# Reshaping a nanobody against a Prevotella CHC2 zinc finger protein

The target is a CHC2 zinc finger domain-containing protein from Prevotella, or possibly one domain of it.

Target sequence: MNRETIQQLRQLPVEGVAERLGLRVTRHKSLCPFHDDHHASLTFNVRRNTYRCFACDAHGGTIDLVMRHFAQGLSRRLPLAG

Starting nanobody (numbered sequentially, not by an antibody scheme): QVQLQESGGGLVQAGGSLRLTCALSERTLSGYIVGWFRQPPGKEREFVASLSWADGSTHYTDSVKGRFTISRDNAENTLYLQMNSLKTEDTAVYYCAAFNILYLTPSGINYYWGQGTQVTVSS

Folding the sequences together gives this model.
């Protein structure tokens, strides 16, 4: 029923999704938004289309990245929509 | 674009239960992440729980794990929050929120919010 949509979401490039969530990706790394990070601890694996933070152990694919971003209070940086 | 309407809030004694309902006006929710946020009196809005409509995966803030359950009715395009073992600190305006992963833009995320429903837990 939703299998085509799940495949579409999983195939979105994870670095592209991260950038649209507001992360600055440089050389397959960014600051991790899921803890108070000062050292580009969030890494991306383009071949596997995954991410992992080696400081706080947040990890997964594109769906997991968006779910974790939604959950971690990063939404408070967005304005209230009507 | 989705419209959201919360219902089911009210006054309840500590230890009690409430079930919140969020009606979503979109025909197809398959790319959406949906969830509940709350704003306690005098505090910032905070995350409570979320659900990915595509695969049914869920996430909860630590303070509600084991007490709150997010669920959906796919046929009715409805999101629920079952709140058990309520505590006075659960008092807040509860908001339903939705976001479609397939419509990420270079300028960021467009979240859709409901108007909120008040939950008051008395001691």
């Amino acid at each position: 029923m939703n299998r085509e949509t799940i495949q579409q979401l999983r195939q979105l490039p994870v670095e592209g999704v991260a950038e649209r969530l507001g992360l600055r990706v440089t050389r397959h790394k960014s600051l991790c938004p899921f803890h108070d990070d000062h050292h580009a601890s969030l890494t991306f694996n383009v071949r596997r289309n995954t991410y992992r933070c080696f400081a706080c152990d947040a990890h997964g694919g594109t769906i997991d990245l968006v779910m974790r971003h939604f959950a971690q209070g990063l939404s408070r940086r967005l304005p209230l929509a009507g | 674009q989705v419209q959201l309407q919360e219902s089911g809030g009210g006054l309840v004694q500590a230890g009690g239960s409430l079930r919140l309902t969020c009606a979503l006006s979109e025909r197809t929710l398959s790319g959406y992440i949906v969830g509940w946020f709350r704003q306690p009196p005098g505090k910032e809005r905070e995350f409570v729980a979320s659900l990915s409509w595509a695969d049914g995966s869920t996430h909860y803030t630590d303070s509600v794990k084991g007490r709150f359950t997010i669920s959906r009715d796919n046929a009715e395009n409805t999101l629920y929050l079952q709140m058990n073992s309520l505590k006075t600190e659960d008092t807040a305006v509860y908001y339903c929120a939705a976001f479609n992963i397939l419509y990420l833009t270079p300028s960021g995320i467009n979240y859709y919010w409901g108007q909120g429903t008040q939950v008051t837990v008395s001691s």

All structures and changes in binding described here are computed predictions, not measurements.

## The CDR loops and the target's N-terminal helix

The first mutant carries L102M in CDR3, where the nanobody's leucine rests against the target's Leu9. The replacement is expected to make little difference, so the starting design remains the incumbent, the best design so far. Met102 keeps that contact and also reaches the target's Gln8. A flexible hydrophobic side chain of similar size probably does much the same job as leucine.

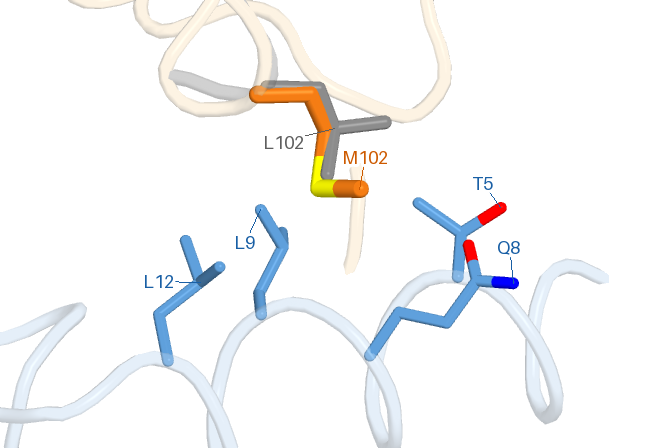
L102M beside target Thr5, Gln8, Leu9 and Leu12, with the old side chain gray, the new one orange and the target's residues blue. Dashes in these pictures mark polar contacts in a single prediction; the description keeps to bonds found in a majority of the models.

The next mutant combines S30H, A54H, T58L and T105E. Ser30 in CDR1 hydrogen-bonds to the target's Thr5. The others only graze the target: Ala54 at Asn2, Ile6 and Leu9, Thr58 at Met67, and Thr105 at Arg20. Together they are expected to hurt, and none is kept. The mutant cannot be placed reliably on the target, so there are no new contacts to explain the result.

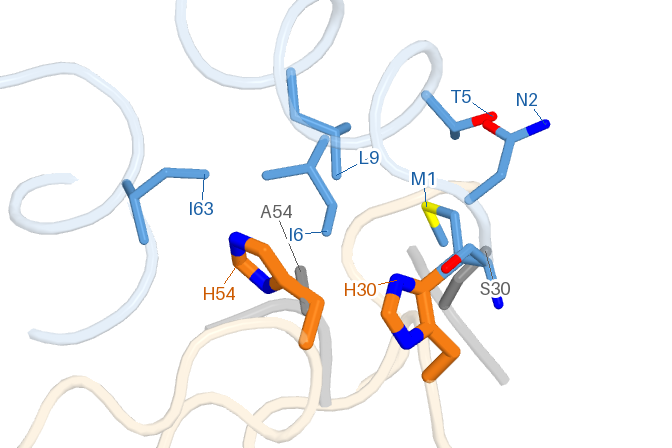
S30H and A54H, with target residues including Asn2, Thr5, Ile6 and Leu9.

## CDR2 and the surface around target Met67

S57T adds a methyl group to a CDR2 serine that brushes the target's Met67. Predicted binding is essentially unchanged, and serine stays. Thr57 sits more firmly against that methionine, and the nanobody's Tyr111 gains a hydrogen bond to the target's His69. Extra contacts alone need not make a better design.

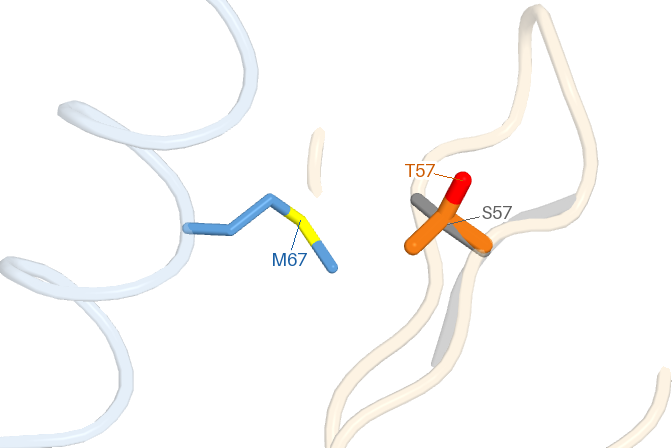
S57T next to target Met67.

S52L and P106K come as a pair. Ser52 in CDR2 lies against the target's Met67, while Pro106 in CDR3 just reaches the target's Arg20. The pair is expected to help, and this mutant becomes the incumbent. Leu52 keeps the methionine contact, and Lys106 has no lasting partner. Nearby, the nanobody's Ala54 now meets the target's Thr5 and forms a hydrogen bond, backbone to backbone, with its Asn2. Leucine may seat CDR2 better on a hydrophobic surface, although the effects of the two replacements cannot be separated.

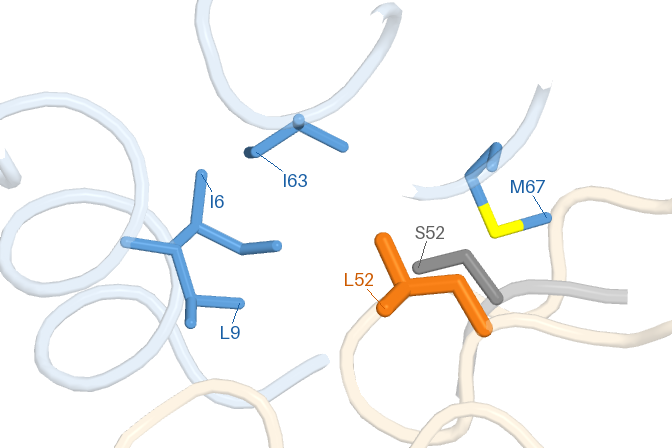
S52L among target Ile6, Leu9, Ile63 and Met67.

D55G removes a CDR2 carboxylate that lies against the target's Met1 and Ile6. This is expected to help, and the incumbent takes on Gly55. Glycine only skims those residues, while the nanobody's Leu52 switches from target Met67 to Ile63. A charge held against nonpolar side chains loses favorable contact with water, so removing it may relieve a penalty. Glycine's backbone freedom could also let the loop settle.

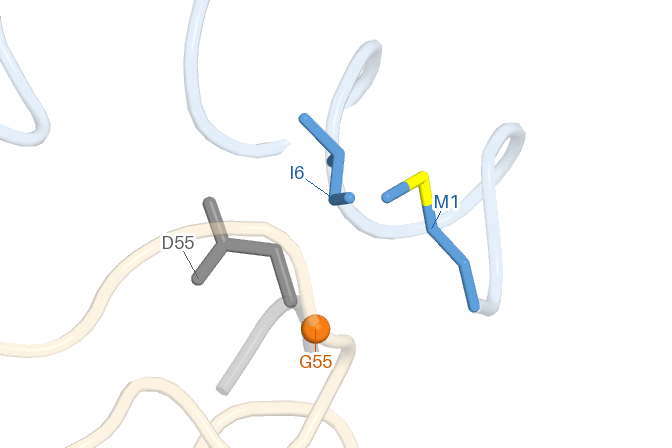
D55G beside target Met1 and Ile6.

## Across the three CDRs

T28D in CDR1 and N110F in CDR3 alter two residues that make no consistent contact with the target. The combination is expected to hurt and is dropped. Neither new side chain finds a partner, and the framework's Phe47 loses contact with the target's Phe70. The effect may be indirect, and the contacts do not show which replacement is responsible.

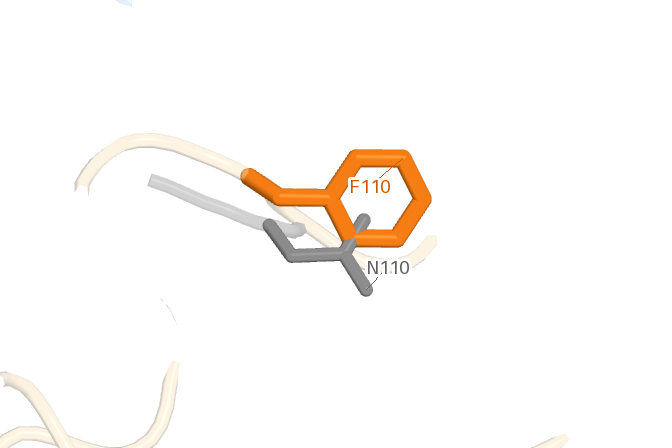
N110F, with no target residue close enough to be drawn.

Another mutant brings together A54D, G55E, L104I and I109L. Ala54 has its backbone bond to target Asn2 and lies against Thr5 and Ile6, while Gly55 skims target Met1 and Ile6. In CDR3, Leu104 contacts target Val17 and Arg20, and Ile109 contacts target Leu21 and His69. The set is expected to hurt, leaving the incumbent in place.

Asp54 retains only target Ile6, and Leu109 only target Leu21. Glu55 gains a salt bridge to the target's Arg10, and Ile104 lies against its Arg20 and Leu21, with a backbone hydrogen bond to the former. These gains may be outweighed by the lost Asn2 bond and by the return of negative charge to CDR2.

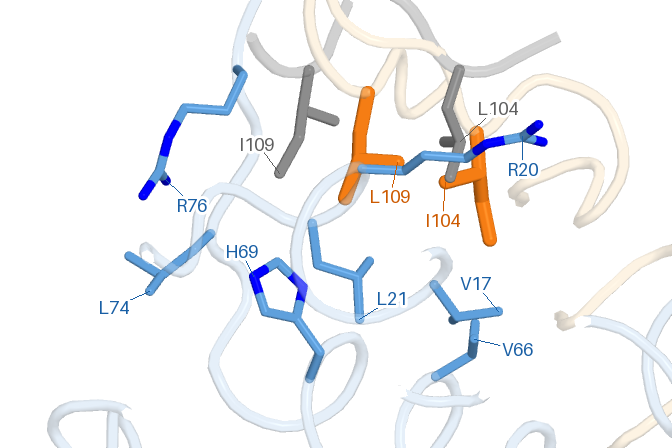
I109L and L104I, with target residues including Val17, Arg20, Leu21 and His69.

L52S, A54S, G55D and N110Y restore two starting residues and introduce two new ones. Beforehand, Leu52 touches target Leu9 and Ile63, Ala54 and Gly55 sit by the target's N-terminus as above, and Asn110 has no regular partner. This mutant is expected to hurt badly and is discarded. Ser52 contacts target Met67 instead, Ser54 lacks the bond to target Asn2, Asp55 makes only a glancing contact, and Tyr110 stays unengaged. A more polar CDR2 probably fits this hydrophobic patch poorly.

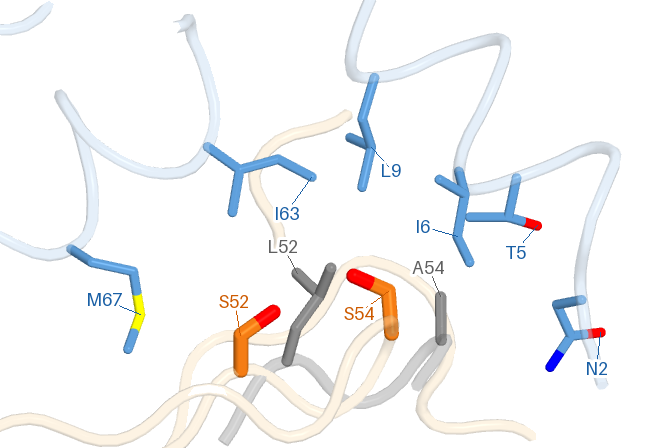
A54S and L52S, with target Asn2, Thr5, Ile6, Leu9, Ile63 and Met67.

L52I, I101F, L104R and Y111M all change contacting residues. Leu52 meets target Leu9 and Ile63, Ile101 meets target Leu9 and Val66, and Leu104 meets target Val17 and Arg20. Tyr111 hydrogen-bonds to the target's His69 and lies against its Phe70 and Leu74. The replacements are expected to hurt, so the incumbent stands.

The nanobody now sits differently on the target. Ile52 touches target Ile63 and Met67, and Phe101 extends to target Leu12, but Arg104 hardly reaches target Arg20 and Met111 keeps only the nonpolar contacts. The bond from Ala54 to target Asn2 also disappears, as does some CDR3 contact with target Val66 and Leu21. Losing tyrosine's hydrogen bonds and placing one arginine near another are both plausible costs.

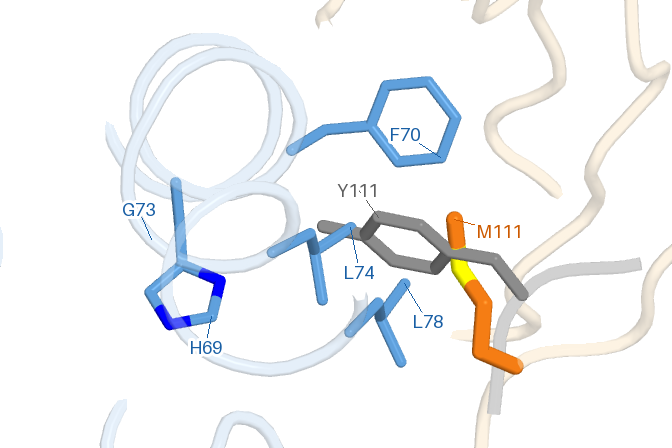
Y111M, with target His69, Phe70, Gly73, Leu74 and Leu78.

## The rim of the interface

S30G is paired with N110F. In the incumbent, Ser30 only brushes the target's Thr5, and Asn110 has no stable contact. The pair is expected to hurt and is set aside. Gly30 lightly touches target Thr5 and Leu9, Phe110 finds no partner, and the nanobody's Leu52 and Ser57 gain contact with target Met67. These contacts offer no clear explanation.

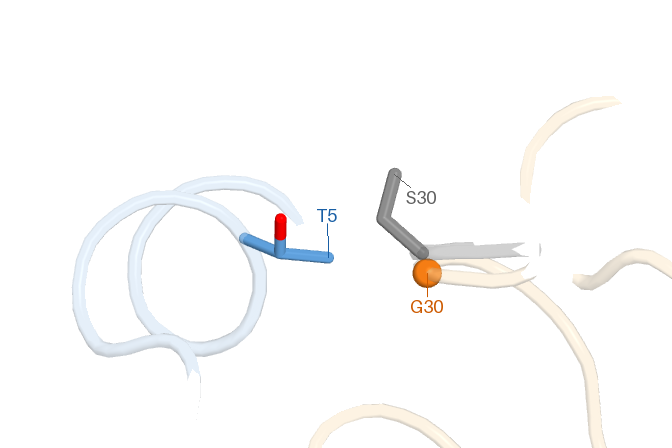
S30G near target Thr5.

S57T returns, now in the altered CDR2, where serine still only grazes the target's Met67. Again the expected effect is neutral, and Ser57 is retained. Threonine makes closer contact with the methionine, while the framework's Phe47 parts from target Phe70. In both backgrounds, the extra methyl group seems tolerated but unnecessary.

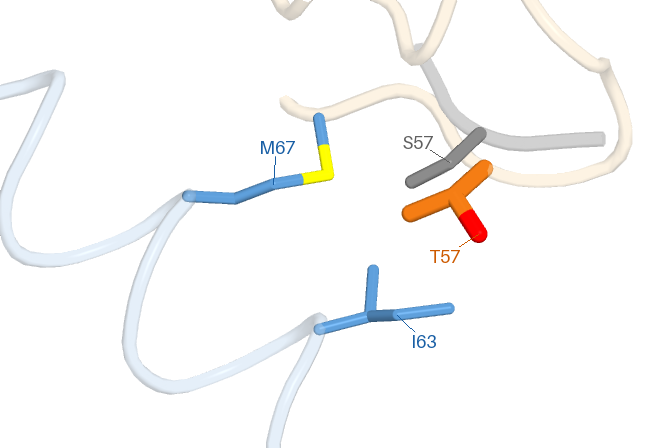
S57T with target Ile63 and Met67.

The next mutant carries S30G, Y103G, S107E and N110F. Ser30 has its faint contact with target Thr5, and none of the three CDR3 residues engages the target consistently. This combination is expected to help, and all four replacements enter the incumbent.

Phe110 now lies against the target's Arg77, a pairing that can be favorable because aromatic rings attract positive groups. Gly30 still touches the target only lightly, and Gly103 and Glu107 have no persistent contacts. Yet S30G and N110F by themselves are expected to hurt the same parent, so Y103G, S107E or both must matter. They may reshape CDR3 or make its charge better suited to the target's nearby arginines.

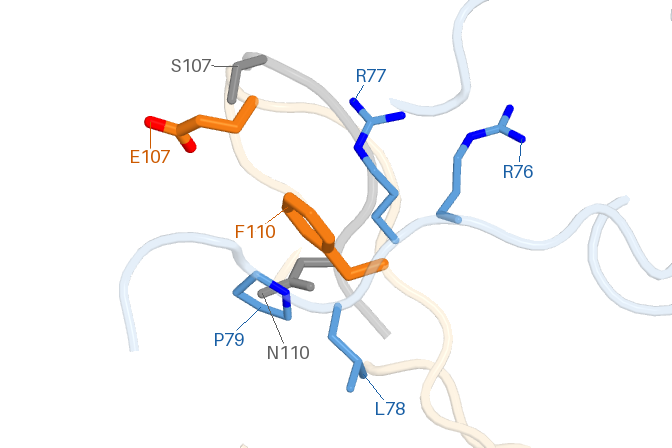
N110F and S107E, with target Arg76, Arg77, Leu78 and Pro79.

## The hydrophobic contacts of CDR3 and CDR2

L102V shortens the CDR3 side chain that rests on the target's Gln8 and Leu9. It is expected to hurt, and leucine stays. Valine scarcely reaches Leu9, and the nanobody's Leu52 also loses contact with that target residue. Since methionine is tolerated here in the starting design, reach probably matters as well as hydrophobicity.

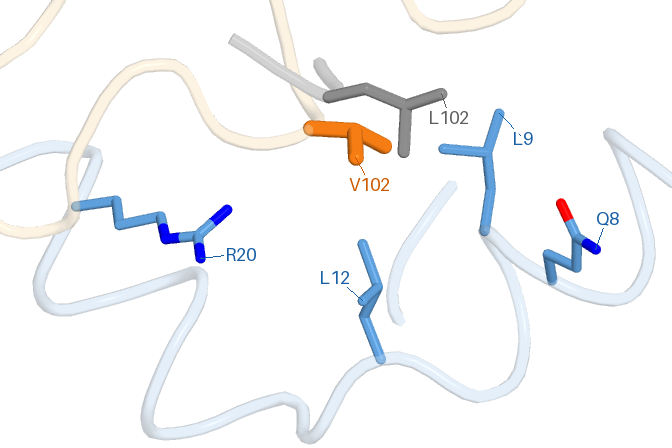
L102V beside target Gln8, Leu9, Leu12 and Arg20.

F99V trims a CDR3 residue whose ring contacts the target's Val66 and Phe70. The replacement is expected to help and is carried forward. Val99 keeps only the Phe70 contact, and the nanobody's Ile109 gains a hydrogen bond between its backbone and that of target Arg20. Meanwhile, Phe47 loses target Phe70 and Leu52 loses target Leu9. The smaller side chain may relieve crowding and let CDR3 settle, enough to offset those losses.

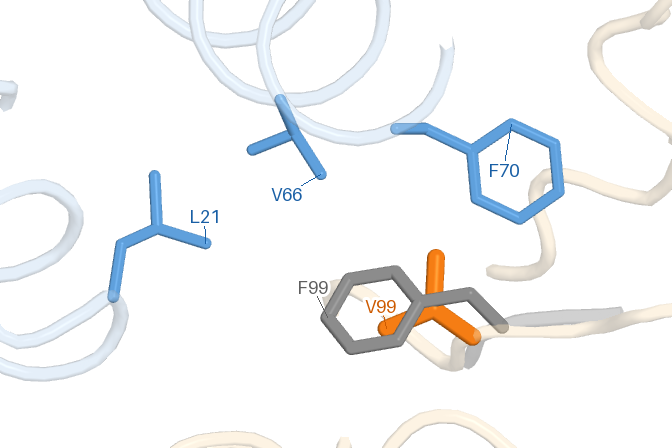
F99V with target Leu21, Val66 and Phe70.

I109P changes the residue that makes this backbone bond and lies against the target's Arg20 and Leu21. Proline is expected to help, giving a new incumbent. Pro109 gives up those interactions and just grazes target Arg76 and Arg77, while the nanobody's Leu104 trades target Val17 for Leu21. Proline restricts the backbone and may hold CDR3 in a useful shape, though its own contacts do not explain the gain.

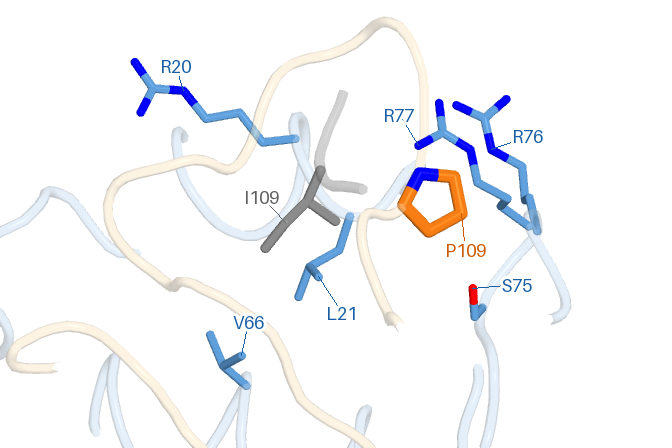
I109P, with target residues including Arg20, Leu21, Arg76 and Arg77.

L52D puts a carboxylate where the CDR2 leucine contacts the target's Ile63. It is expected to hurt severely, and Leu52 is kept. Asp52 touches target Ile63 and Met67, the nanobody's Ile101 also reaches Ile63, and its Ser57 loses Met67. Because position 52 stays in contact, the likely problem is chemical: aspartate brings a charge into a hydrophobic patch with nothing to compensate for it.

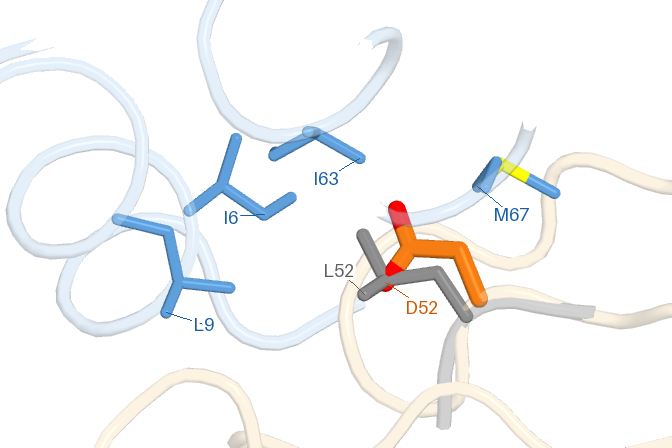
L52D among target Ile6, Leu9, Ile63 and Met67.

## The whole interface

The best design carries S30G, S52L, D55G, F99V, Y103G, P106K, S107E, I109P and N110F. It is predicted to bind far better than the starting nanobody, and its interface is modelled with confidence.

Its sequence: QVQLQESGGGLVQAGGSLRLTCALSERTLGGYIVGWFRQPPGKEREFVASLLWAGGSTHYTDSVKGRFTISRDNAENTLYLQMNSLKTEDTAVYYCAAVNILGLTKEGPFYYWGQGTQVTVSS

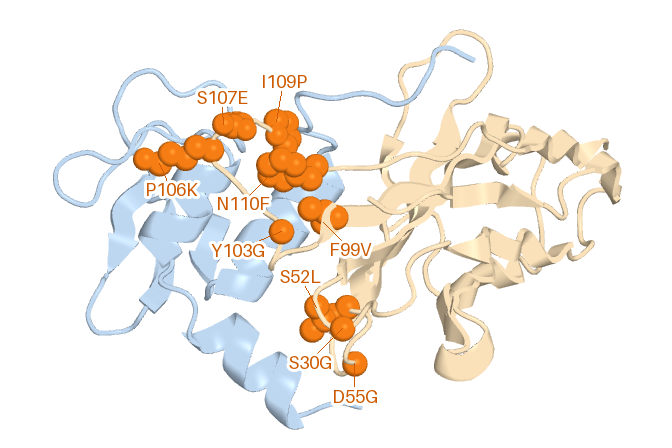
The whole final complex, with the target pale blue, the nanobody pale orange and the side chains that differ from the start as orange spheres.

The predictions favor a largely hydrophobic grip on the target's helices. The target's Phe70 is surrounded by the nanobody's Ile33, Phe37, Ser50, Ala97, Val99 and Tyr111, with valine preferred over phenylalanine at 99. Tyr111 also hydrogen-bonds to target His69, although no mutant tests it alone. Aliphatic CDR3 residues extend the grip: Ile101 spans target Leu9 and Val66, Leu104 covers target Arg20 and Leu21, and position 102 appears to need the reach of leucine or methionine.

In CDR2, the predictions favor leucine at 52 against target Ile63, glycine at 55, and Ala54 with its backbone bond to target Asn2. Beside the target's loop at Arg76 and Arg77, they favor proline at 109. Lys106 makes a backbone hydrogen bond to target Arg76 in the best design, but it is supported only as part of a combination, as are Gly30, Gly103, Glu107 and Phe110.

The clearest things to avoid, according to the predictions, are aspartate at 52 and a side chain as short as valine at 102. Acidic residues at 54 and 55 also look unfavorable, as do combinations that give up the hydrogen bonds to target Asn2 or His69.